The target is an ACB domain-containing protein: MSEEISAQLKNEFNETSELAKSLPIGVTNQEKLQLYAHFKQANEGDINTDRPGMMDFAGKAKWDEWNKLKGMSKQAAMEKYIQVYKDLKAKYVKD

The starting antibody Fv, numbered sequentially along each chain, is: VH: EVQLLESGGGLVQPGGSLRLSCAASGLTIGRYRMTWVRQAPGKGLEWVSGITGAWDLIYYADSVKGRFTISRDNSKNTLYLQMNSLRAEDTAVYYCAKAKILRPSLDYWGQGTLVTVSS VL: DIQMTQSPSSLSASVGDRVTITCRSSQGFYKLFAWYQQKPEKAPQSLIYAASKLQSGVPSRFSGSGSGTDFTLTISNLQPEDFATYYCQQQRNGQYTFGGGTKVEIK

Co-folded model of the target and the binder:
Amino acid sequence: MSEEISAQLKNEFNETSELAKSLPIGVTNQEKLQLYAHFKQANEGDINTDRPGMMDFAGKAKWDEWNKLKGMSKQAAMEKYIQVYKDLKAKYVKD
Amino acid sequence: EVQLLESGGGLVQPGGSLRLSCAASGLTIGRYRMTWVRQAPGKGLEWVSGITGAWDLIYYADSVKGRFTISRDNSKNTLYLQMNSLRAEDTAVYYCAKAKILRPSLDYWGQGTLVTVSS
Amino acid sequence: DIQMTQSPSSLSASVGDRVTITCRSSQGFYKLFAWYQQKPEKAPQSLIYAASKLQSGVPSRFSGSGSGTDFTLTISNLQPEDFATYYCQQQRNGQYTFGGGTKVEIK
């Protein structure tokens, strides 16, 4: 049970995940994995599946990045997701 | 200068098919989220479908799901909308539009192509 | 999914007036909210993004704001070129929703 995650943080996290759907193609696979892993940790907590088999290279990369976040709280994962997004926005978007 | 030019509209009978094209110049179509938005005569704007840049995710409005297919050909810098099983309520001007990076706002629009579905 | 109620559906105003258009959304995603202007037989044009940020080239008499789930577009000192139809727009789960539109007519 997540405790003390403010409605404001949840709203900002959900808003940020919608904004991230418009990341440009120049974003690297590692940058996408950072967003993916923090999104999974924020929503589901610690990784709860087995590492995919040898032939699923994309699935293993996703699993490995999520597994690195083991022990991170859902609140911290939301905050970090938002920070990763802000860093990507600063790198790729000039308004 | 960015331009989006829709084509492929016309008169078609109910149950028929059309493929719309949106040729882009001044931008690389695969980089951006691209959308189709339609407007029935005398009515408001209705979002139809979209395709993202980095994630290659595809979305459809419930009213067209299963009948319409969005796609793009990056080598031709062209967005497509394949419309099957057309109905009278699909009659509209169809716009191609580009979203800003990291924003849903549609900052460039084509001039539209008219699709009329009538007996 | 997203409920978007734009009001009024039409209004009449004179040059120089201040007009306000409102959209109520079922979500308060300020950065995902946009406004468009459409003149007859023309494509829509982006007016405001992220609820309050003016698109390049848009006059400062246009402003946008949001409070909770209520979003407003205000036109101060209405000009002849501002008589048009205005639409709000939101995104959720990757899908867009437009408001029903507000036609601003000359009195």
């Amino acid at each position: 049970m997540s405790e003390e995650i403010s409605a404001q943080l949840k709203n900002e996290f959900n808003e940020t995940s919608e904004l991230a759907k418009s990341l440009p193609i120049g974003v690297t696979n590692q940058e996408k994995l950072q967003l993916y892993a923090h999104f999974k940790q924020a929503n589901e907590g610690d990784i709860n599946t087995d590492r995919p088999g040898m032939m699923d290279f994309a699935g293993k990369a996703k699993w490995d990045e999520w597994n690195k976040l083991k022990g991170m709280s859902k609140q911290a994962a939301m905050e970090k997701y938002i920070q990763v997004y802000k860093d990507l926005k600063a790198k790729y978007v000039k308004d | 200068e960015v331009q989006l030019l829709e084509s492929g509209g016309g008169l078609v009978q109910p149950g028929g098919s059309l493929r719309l094209s949106c040729a882009a110049s001044g931008l690389t179509i695969g980089r951006y989220r691209m959308t189709w938005v339609r407007q029935a005569p005398g009515k408001g704007l209705e979002w139809v479908s979209g395709i993202t840049g980095a994630w290659d995710l595809i979305y459809y409005a419930d009213s067209v799901k299963g009948r319409f297919t969005i796609s793009r050909d990056n080598s031709k810098n062209t967005l497509y909308l394949q419309m099957n099983s057309l109905r009278a309520e699909d009659t509209a001007v169809y716009y191609c539009a580009k979203a800003k990076i990291l924003r849903p706002s549609l900052d460039y629009w084509g001039q539209g192509t008219l699709v009329t579905v009538s007996s | 999914d997203i409920q978007m109620t734009q009001s009024p559906s039409s209004l009449s105003a004179s040059v120089g007036d201040r007009v306000t258009i409102t959209c109520r959304s079922s979500q308060g995603f300020y950065k995902l909210f946009a406004w468009y202007q459409q003149k007859p037989e023309k494509a829509p044009q982006s007016l405001i993004y992220a609820a309050s940020k003016l698109q390049s080239g848009v006059p400062s008499r246009f402003s946008g704001s949001g409070s909770g789930t209520d979003f407003t577009l205000t036109i101060s000192n209405l000009q002849p070129e501002d008589f048009a139809t205005y639409y709000c727009q939101q995104q959720r789960n990757g899908q867009y929703t437009f408001g029903g539109g507000t036609k601003v007519e000359i009195k």

All structures and changes in binding described here are predictions, not measurements.

Relative to the starting design, the first parent, heavy A54V with light Y30D seems to leave predicted complex formation unaffected. Valine retains alanine's packing against target Leu23 and Pro24 and reaches Lys32, but loses the backbone hydrogen bond to Leu23. Light Asp30 bonds to target Glu15 as tyrosine does, through the main chain. Neither substitution is kept.

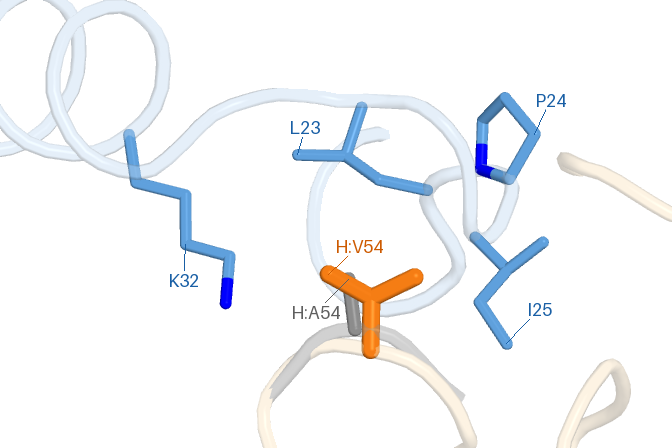
Heavy A54V beside target Leu23, Pro24 and Lys32, with the old side chain gray, the new one orange and the target's residues blue. Only one of the repeated predictions is pictured each time, with dashes for its possible hydrogen bonds; the text counts only contacts that most of the models share.

For the variant with heavy G53A and R103S, computed affinity stays about level, and the parent stands. Like glycine, heavy Ala53 only grazes target Leu23 and Ile25. Serine removes a positive charge near target Lys89 and makes a backbone hydrogen bond to Ser22, although this apparently helpful chemistry brings no net gain.

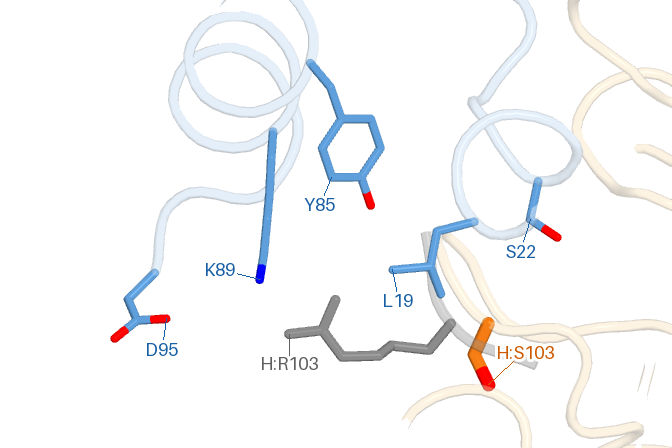
Heavy R103S with target Ser22, Tyr85 and Lys89.

In the next trial, heavy R103Q with light F29M is predicted to leave binding essentially unchanged. Glutamine also removes the charge near target Lys89 and bonds through its backbone to Ser22. Methionine holds target Asn14 and Glu15 but gives up phenylalanine's contacts with Asn11 and Glu18. The effects may cancel, or both may be small. The parent is retained.

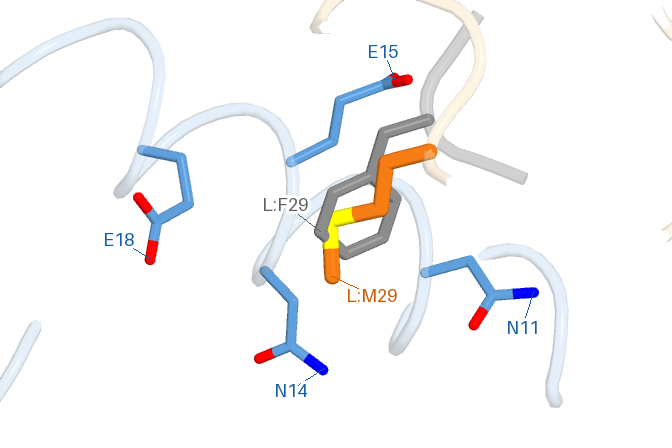
Light F29M with target Asn11, Asn14, Glu15 and Glu18.

Relative to the parent, heavy A54F with light L32M and R92L seems to strongly disfavor modelled complex formation, and the set is discarded. No reliable pose emerges, so only the old contacts offer clues. Heavy Ala54 lies against target Leu23 and Pro24, where a phenyl ring may not fit. However, light Leu32, which rests on target Glu15, Glu18 and Leu19, also changes, as does the peripheral light Arg92.

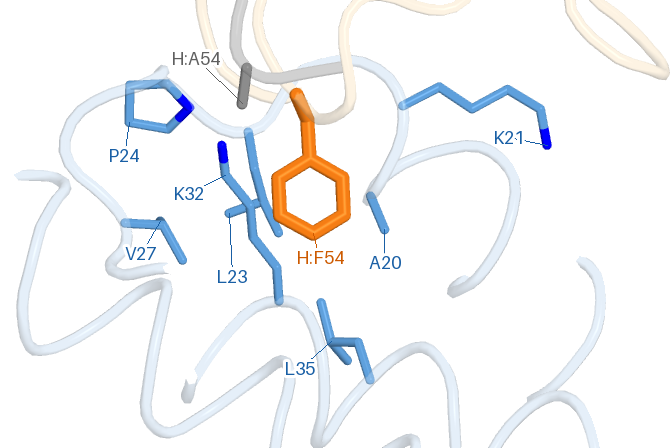
Heavy A54F with target Leu23, Pro24, Lys32 and Leu35.

For the variant with heavy R103Q and light Q91R, predicted affinity falls sharply, and the binder cannot be placed with confidence. Since R103Q is tolerated in an earlier pairing, suspicion rests on Q91R. Light Gln91 hydrogen bonds to both the backbone and side chain of target Glu18, and arginine, despite its complementary charge, may be too long for that arrangement. The parent stays.

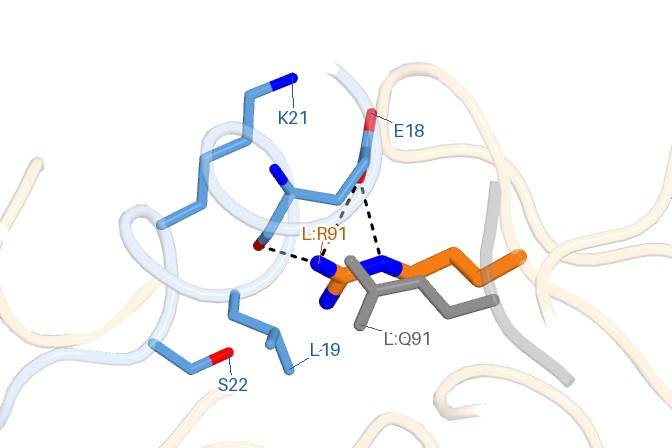
Light Q91R with target Glu18, Leu19, Lys21 and Ser22.

Heavy G53D with light L32K and Y49T is predicted to weaken binding greatly, yields no dependable pose, and is dropped. In the parent, heavy Gly53 sits near target Leu23 and Ile25, and light Leu32 contacts target Leu19, so the new charges may be costly to bury beside these nonpolar groups. Light Tyr49, in the framework, only brushes target Asp95. The three effects cannot be separated.

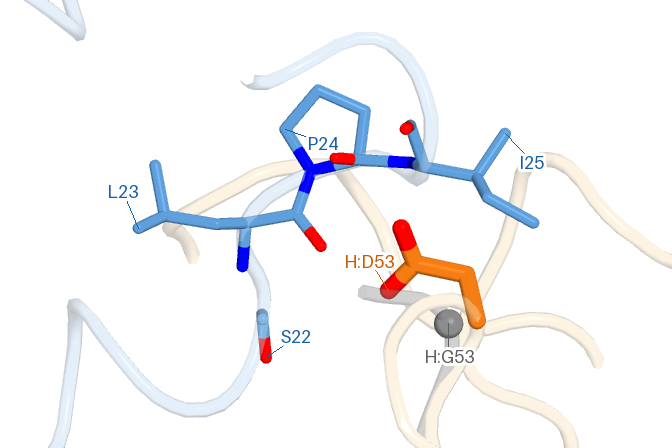
Heavy G53D, laid onto the parent's pose, with target Ser22, Leu23, Pro24 and Ile25.

Compared with the parent, heavy R31Y with G53A seems to favor predicted complex formation, and this variant becomes the parent. The old residues make only glancing contact. Now Tyr31 in CDR-H1 lies against target Pro24, Ile25 and Gly26 and forms a main-chain hydrogen bond with Ile25, while Ala53 in CDR-H2 meets target Pro24 and Ile25. Alanine shows no such packing when paired with R103S, so tyrosine may help seat this largely nonpolar loop against it.

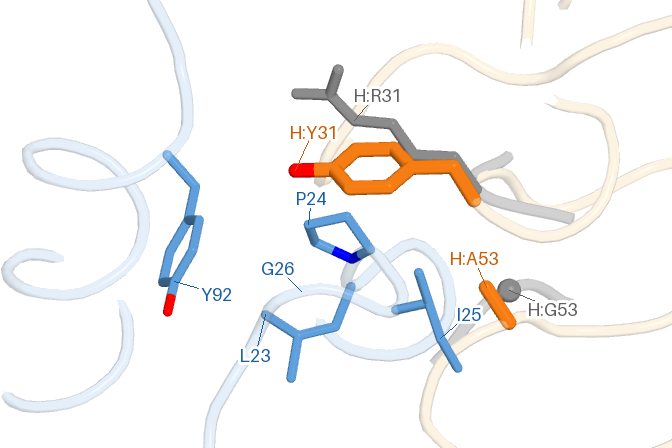
Heavy R31Y and G53A with target Leu23, Pro24, Ile25 and Gly26.

With heavy L102D and light L32T, computed affinity stays close to that of the new parent, which is retained. Leu102 in CDR-H3 contacts target Leu23, Tyr85, Leu88, Lys89 and Val93. Aspartate keeps the packing against Lys89 and Val93 and a backbone bond with Ser22, and adds a salt bridge to Lys89 that may offset the lost nonpolar contact. The shorter light Thr32 largely withdraws from target Glu18 and Leu19.

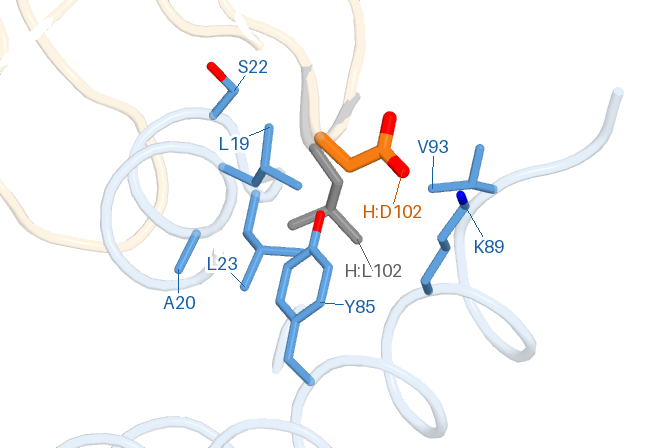
Heavy L102D with target Ser22, Tyr85, Lys89 and Val93.

Heavy R103P with light Y30W is predicted to weaken binding, and neither is kept. In this parent, heavy Arg103 hydrogen bonds to target Tyr85 and, through its backbone, to Ser22. Proline, which has neither an amide hydrogen nor a polar side chain, loses these bonds. Light Trp30 loses the backbone bond to target Glu15, and the hold of heavy Tyr31 and Ala53 on target Ile25 loosens. Either substitution could be responsible.

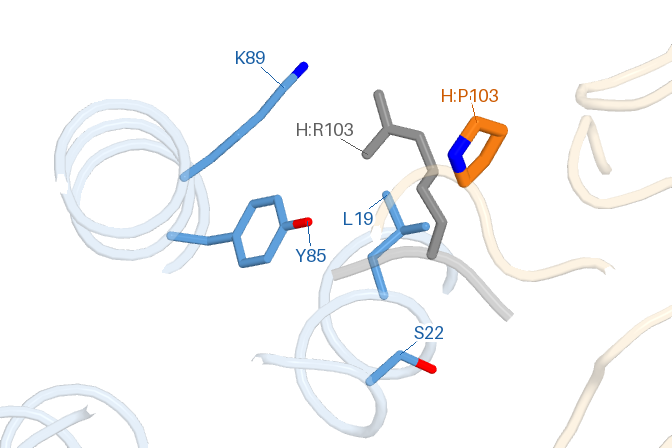
Heavy R103P with target Leu19, Ser22, Tyr85 and Lys89.

Relative to the parent, heavy L102D and R103T with light R92S seem to favor modelled complex formation, and all three are carried forward. The contacts do not explain the gain. Heavy Asp102 still meets target Lys89 and Val93, here without a salt bridge, but heavy positions 102 and 103 lose their bonds to target Ser22 and Tyr85. Light position 92 remains marginal to target Glu18. One possibility is that a less positive CDR-H3 suits the neighborhood of target Lys89.

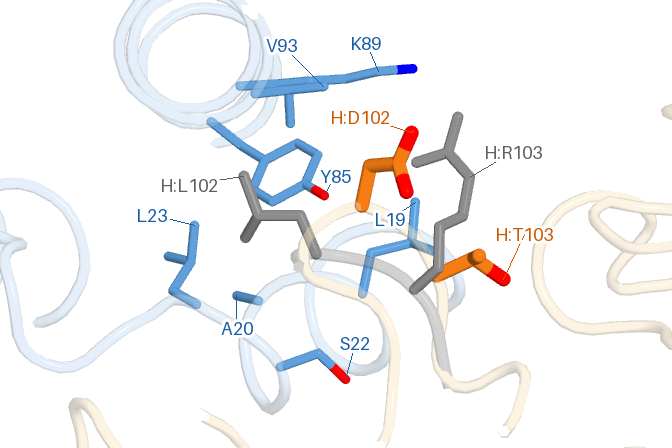
Heavy L102D and R103T with target Ser22, Tyr85, Lys89 and Val93.

For the variant with heavy G30S and light F29L, expected affinity falls steeply, so the parent stands. Heavy position 30 scarcely reaches target Ile25 with either residue. Light Phe29 spans target Asn11, Asn14 and Glu15, whereas leucine reaches only Glu15, suggesting that it covers the helix too poorly. Heavy Tyr31 also loses its bond to target Ile25, and heavy Ala53 its packing there, so serine may be disturbing CDR-H1 as well.

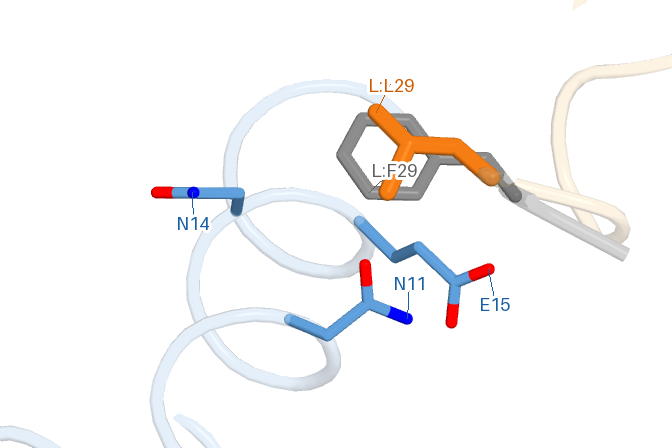
Light F29L with target Asn11, Asn14 and Glu15.

Heavy Y31K with Y59R is predicted to weaken binding markedly and is set aside. Lysine gives up tyrosine's packing on target Pro24 and Ile25, along with the backbone bond to Ile25. In CDR-H2, Tyr59 rests against target Lys21, but arginine finds no lasting contact, perhaps because the like charges repel. The loss of either aromatic ring may contribute.

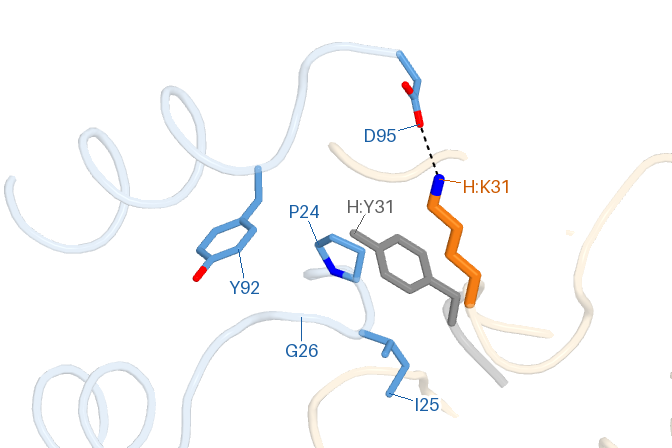
Heavy Y31K with target Pro24, Ile25 and Gly26.

Against the same parent, heavy Y31R with light Y30I seems to disfavor predicted complex formation, and the pair is not adopted. Light Ile30 preserves the backbone bond to target Glu15. The restored heavy Arg31, however, only skims target Pro24 and Ile25, while heavy Ala53 releases target Ile25 and heavy Arg33 releases target Ser22. Much the same happens with lysine, suggesting that a flexible cation is a poor substitute for the ring.

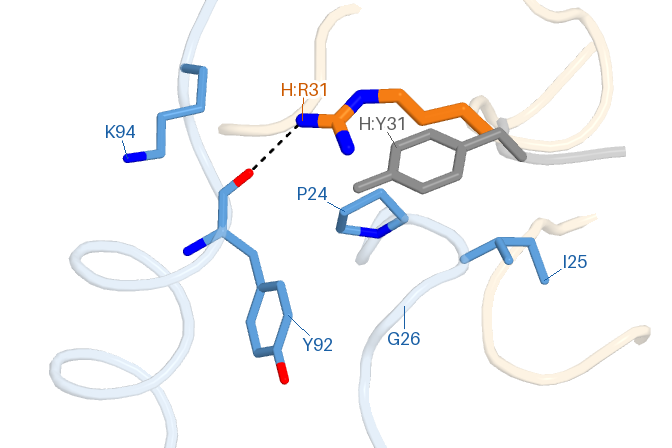
Heavy Y31R with target Pro24, Ile25 and Gly26.

For the variant with light G28S and S92T, computed affinity stays about level, and the parent is unchanged. Before and after, light position 28 hardly meets target Asn11, and light position 92 hardly meets target Glu18. Modest changes at the rim of the interface probably have little to gain or disturb.

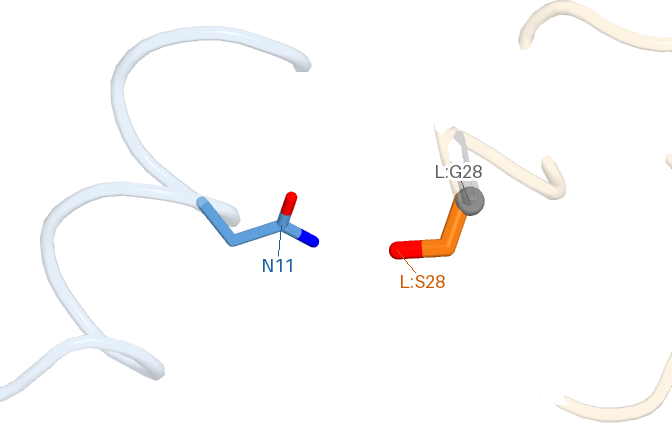
Light G28S with target Asn11.

Light Y30I with L32T is predicted to strengthen binding, and both substitutions are kept. Light Ile30 maintains the backbone bond to target Glu15, while Thr32 gives up leucine's packing on target Glu18 and Leu19. Light Phe29 now reaches target Glu18, and light Gln91 loses its bond to that residue's backbone. Smaller side chains may let CDR-L1 settle differently on the helix, but the contacts do not clearly explain the gain, and neither substitution is tested alone.

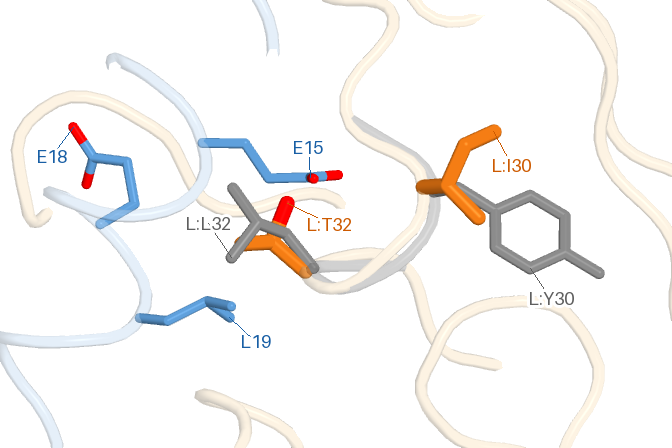
Light Y30I and L32T with target Glu15, Glu18 and Leu19.

This last variant is the best design overall, with predicted binding far better than that of the start. It carries heavy R31Y, G53A, L102D and R103T and light Y30I, L32T and R92S.

Its sequence is: VH: EVQLLESGGGLVQPGGSLRLSCAASGLTIGYYRMTWVRQAPGKGLEWVSGITAAWDLIYYADSVKGRFTISRDNSKNTLYLQMNSLRAEDTAVYYCAKAKIDTPSLDYWGQGTLVTVSS VL: DIQMTQSPSSLSASVGDRVTITCRSSQGFIKTFAWYQQKPEKAPQSLIYAASKLQSGVPSRFSGSGSGTDFTLTISNLQPEDFATYYCQQQSNGQYTFGGGTKVEIK

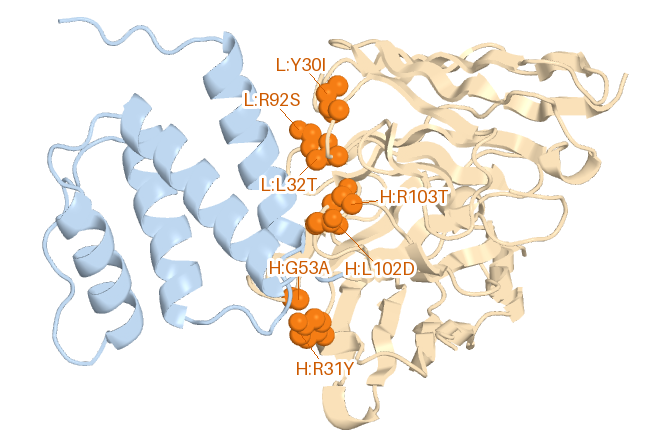
The final complex, with the target pale blue, the binder pale orange and the side chains that differ from the start as orange spheres.

The predictions favor a binder that holds the target's Leu23 to Gly26 loop with its heavy chain and the preceding helix with its light chain. At the loop, they favor tyrosine at heavy 31, supported by small nonpolar residues at heavy 53 and 54, so that packing accompanies main-chain hydrogen bonds. Heavy Trp55, which is never varied, covers target Lys21, Lys32 and Leu35, and heavy Tyr59 adds a ring against Lys21. Near target Lys89 and Val93, the preferred combination has aspartate at heavy 102 and neutral threonine at 103, although other variants that reduce positive charge there merely match their parents.

Along the helix, the predictions favor phenylalanine at light 29, with methionine apparently tolerated, and glutamine at light 91 facing target Glu18. Light 30 and 31 engage target Glu15 through their backbones, as light 93 and 94 do Glu18. Light 30 accepts several side chains, and isoleucine there does best alongside threonine at 32.

The changes to avoid appear to be a cation at heavy 31 or 59, aspartate at heavy 53, a bulky ring at heavy 54, proline at heavy 103, leucine at light 29, tryptophan at light 30, lysine at light 32 and arginine at light 91. Each is tested only together with other substitutions, so these cautions remain inferences, best supported at heavy 31.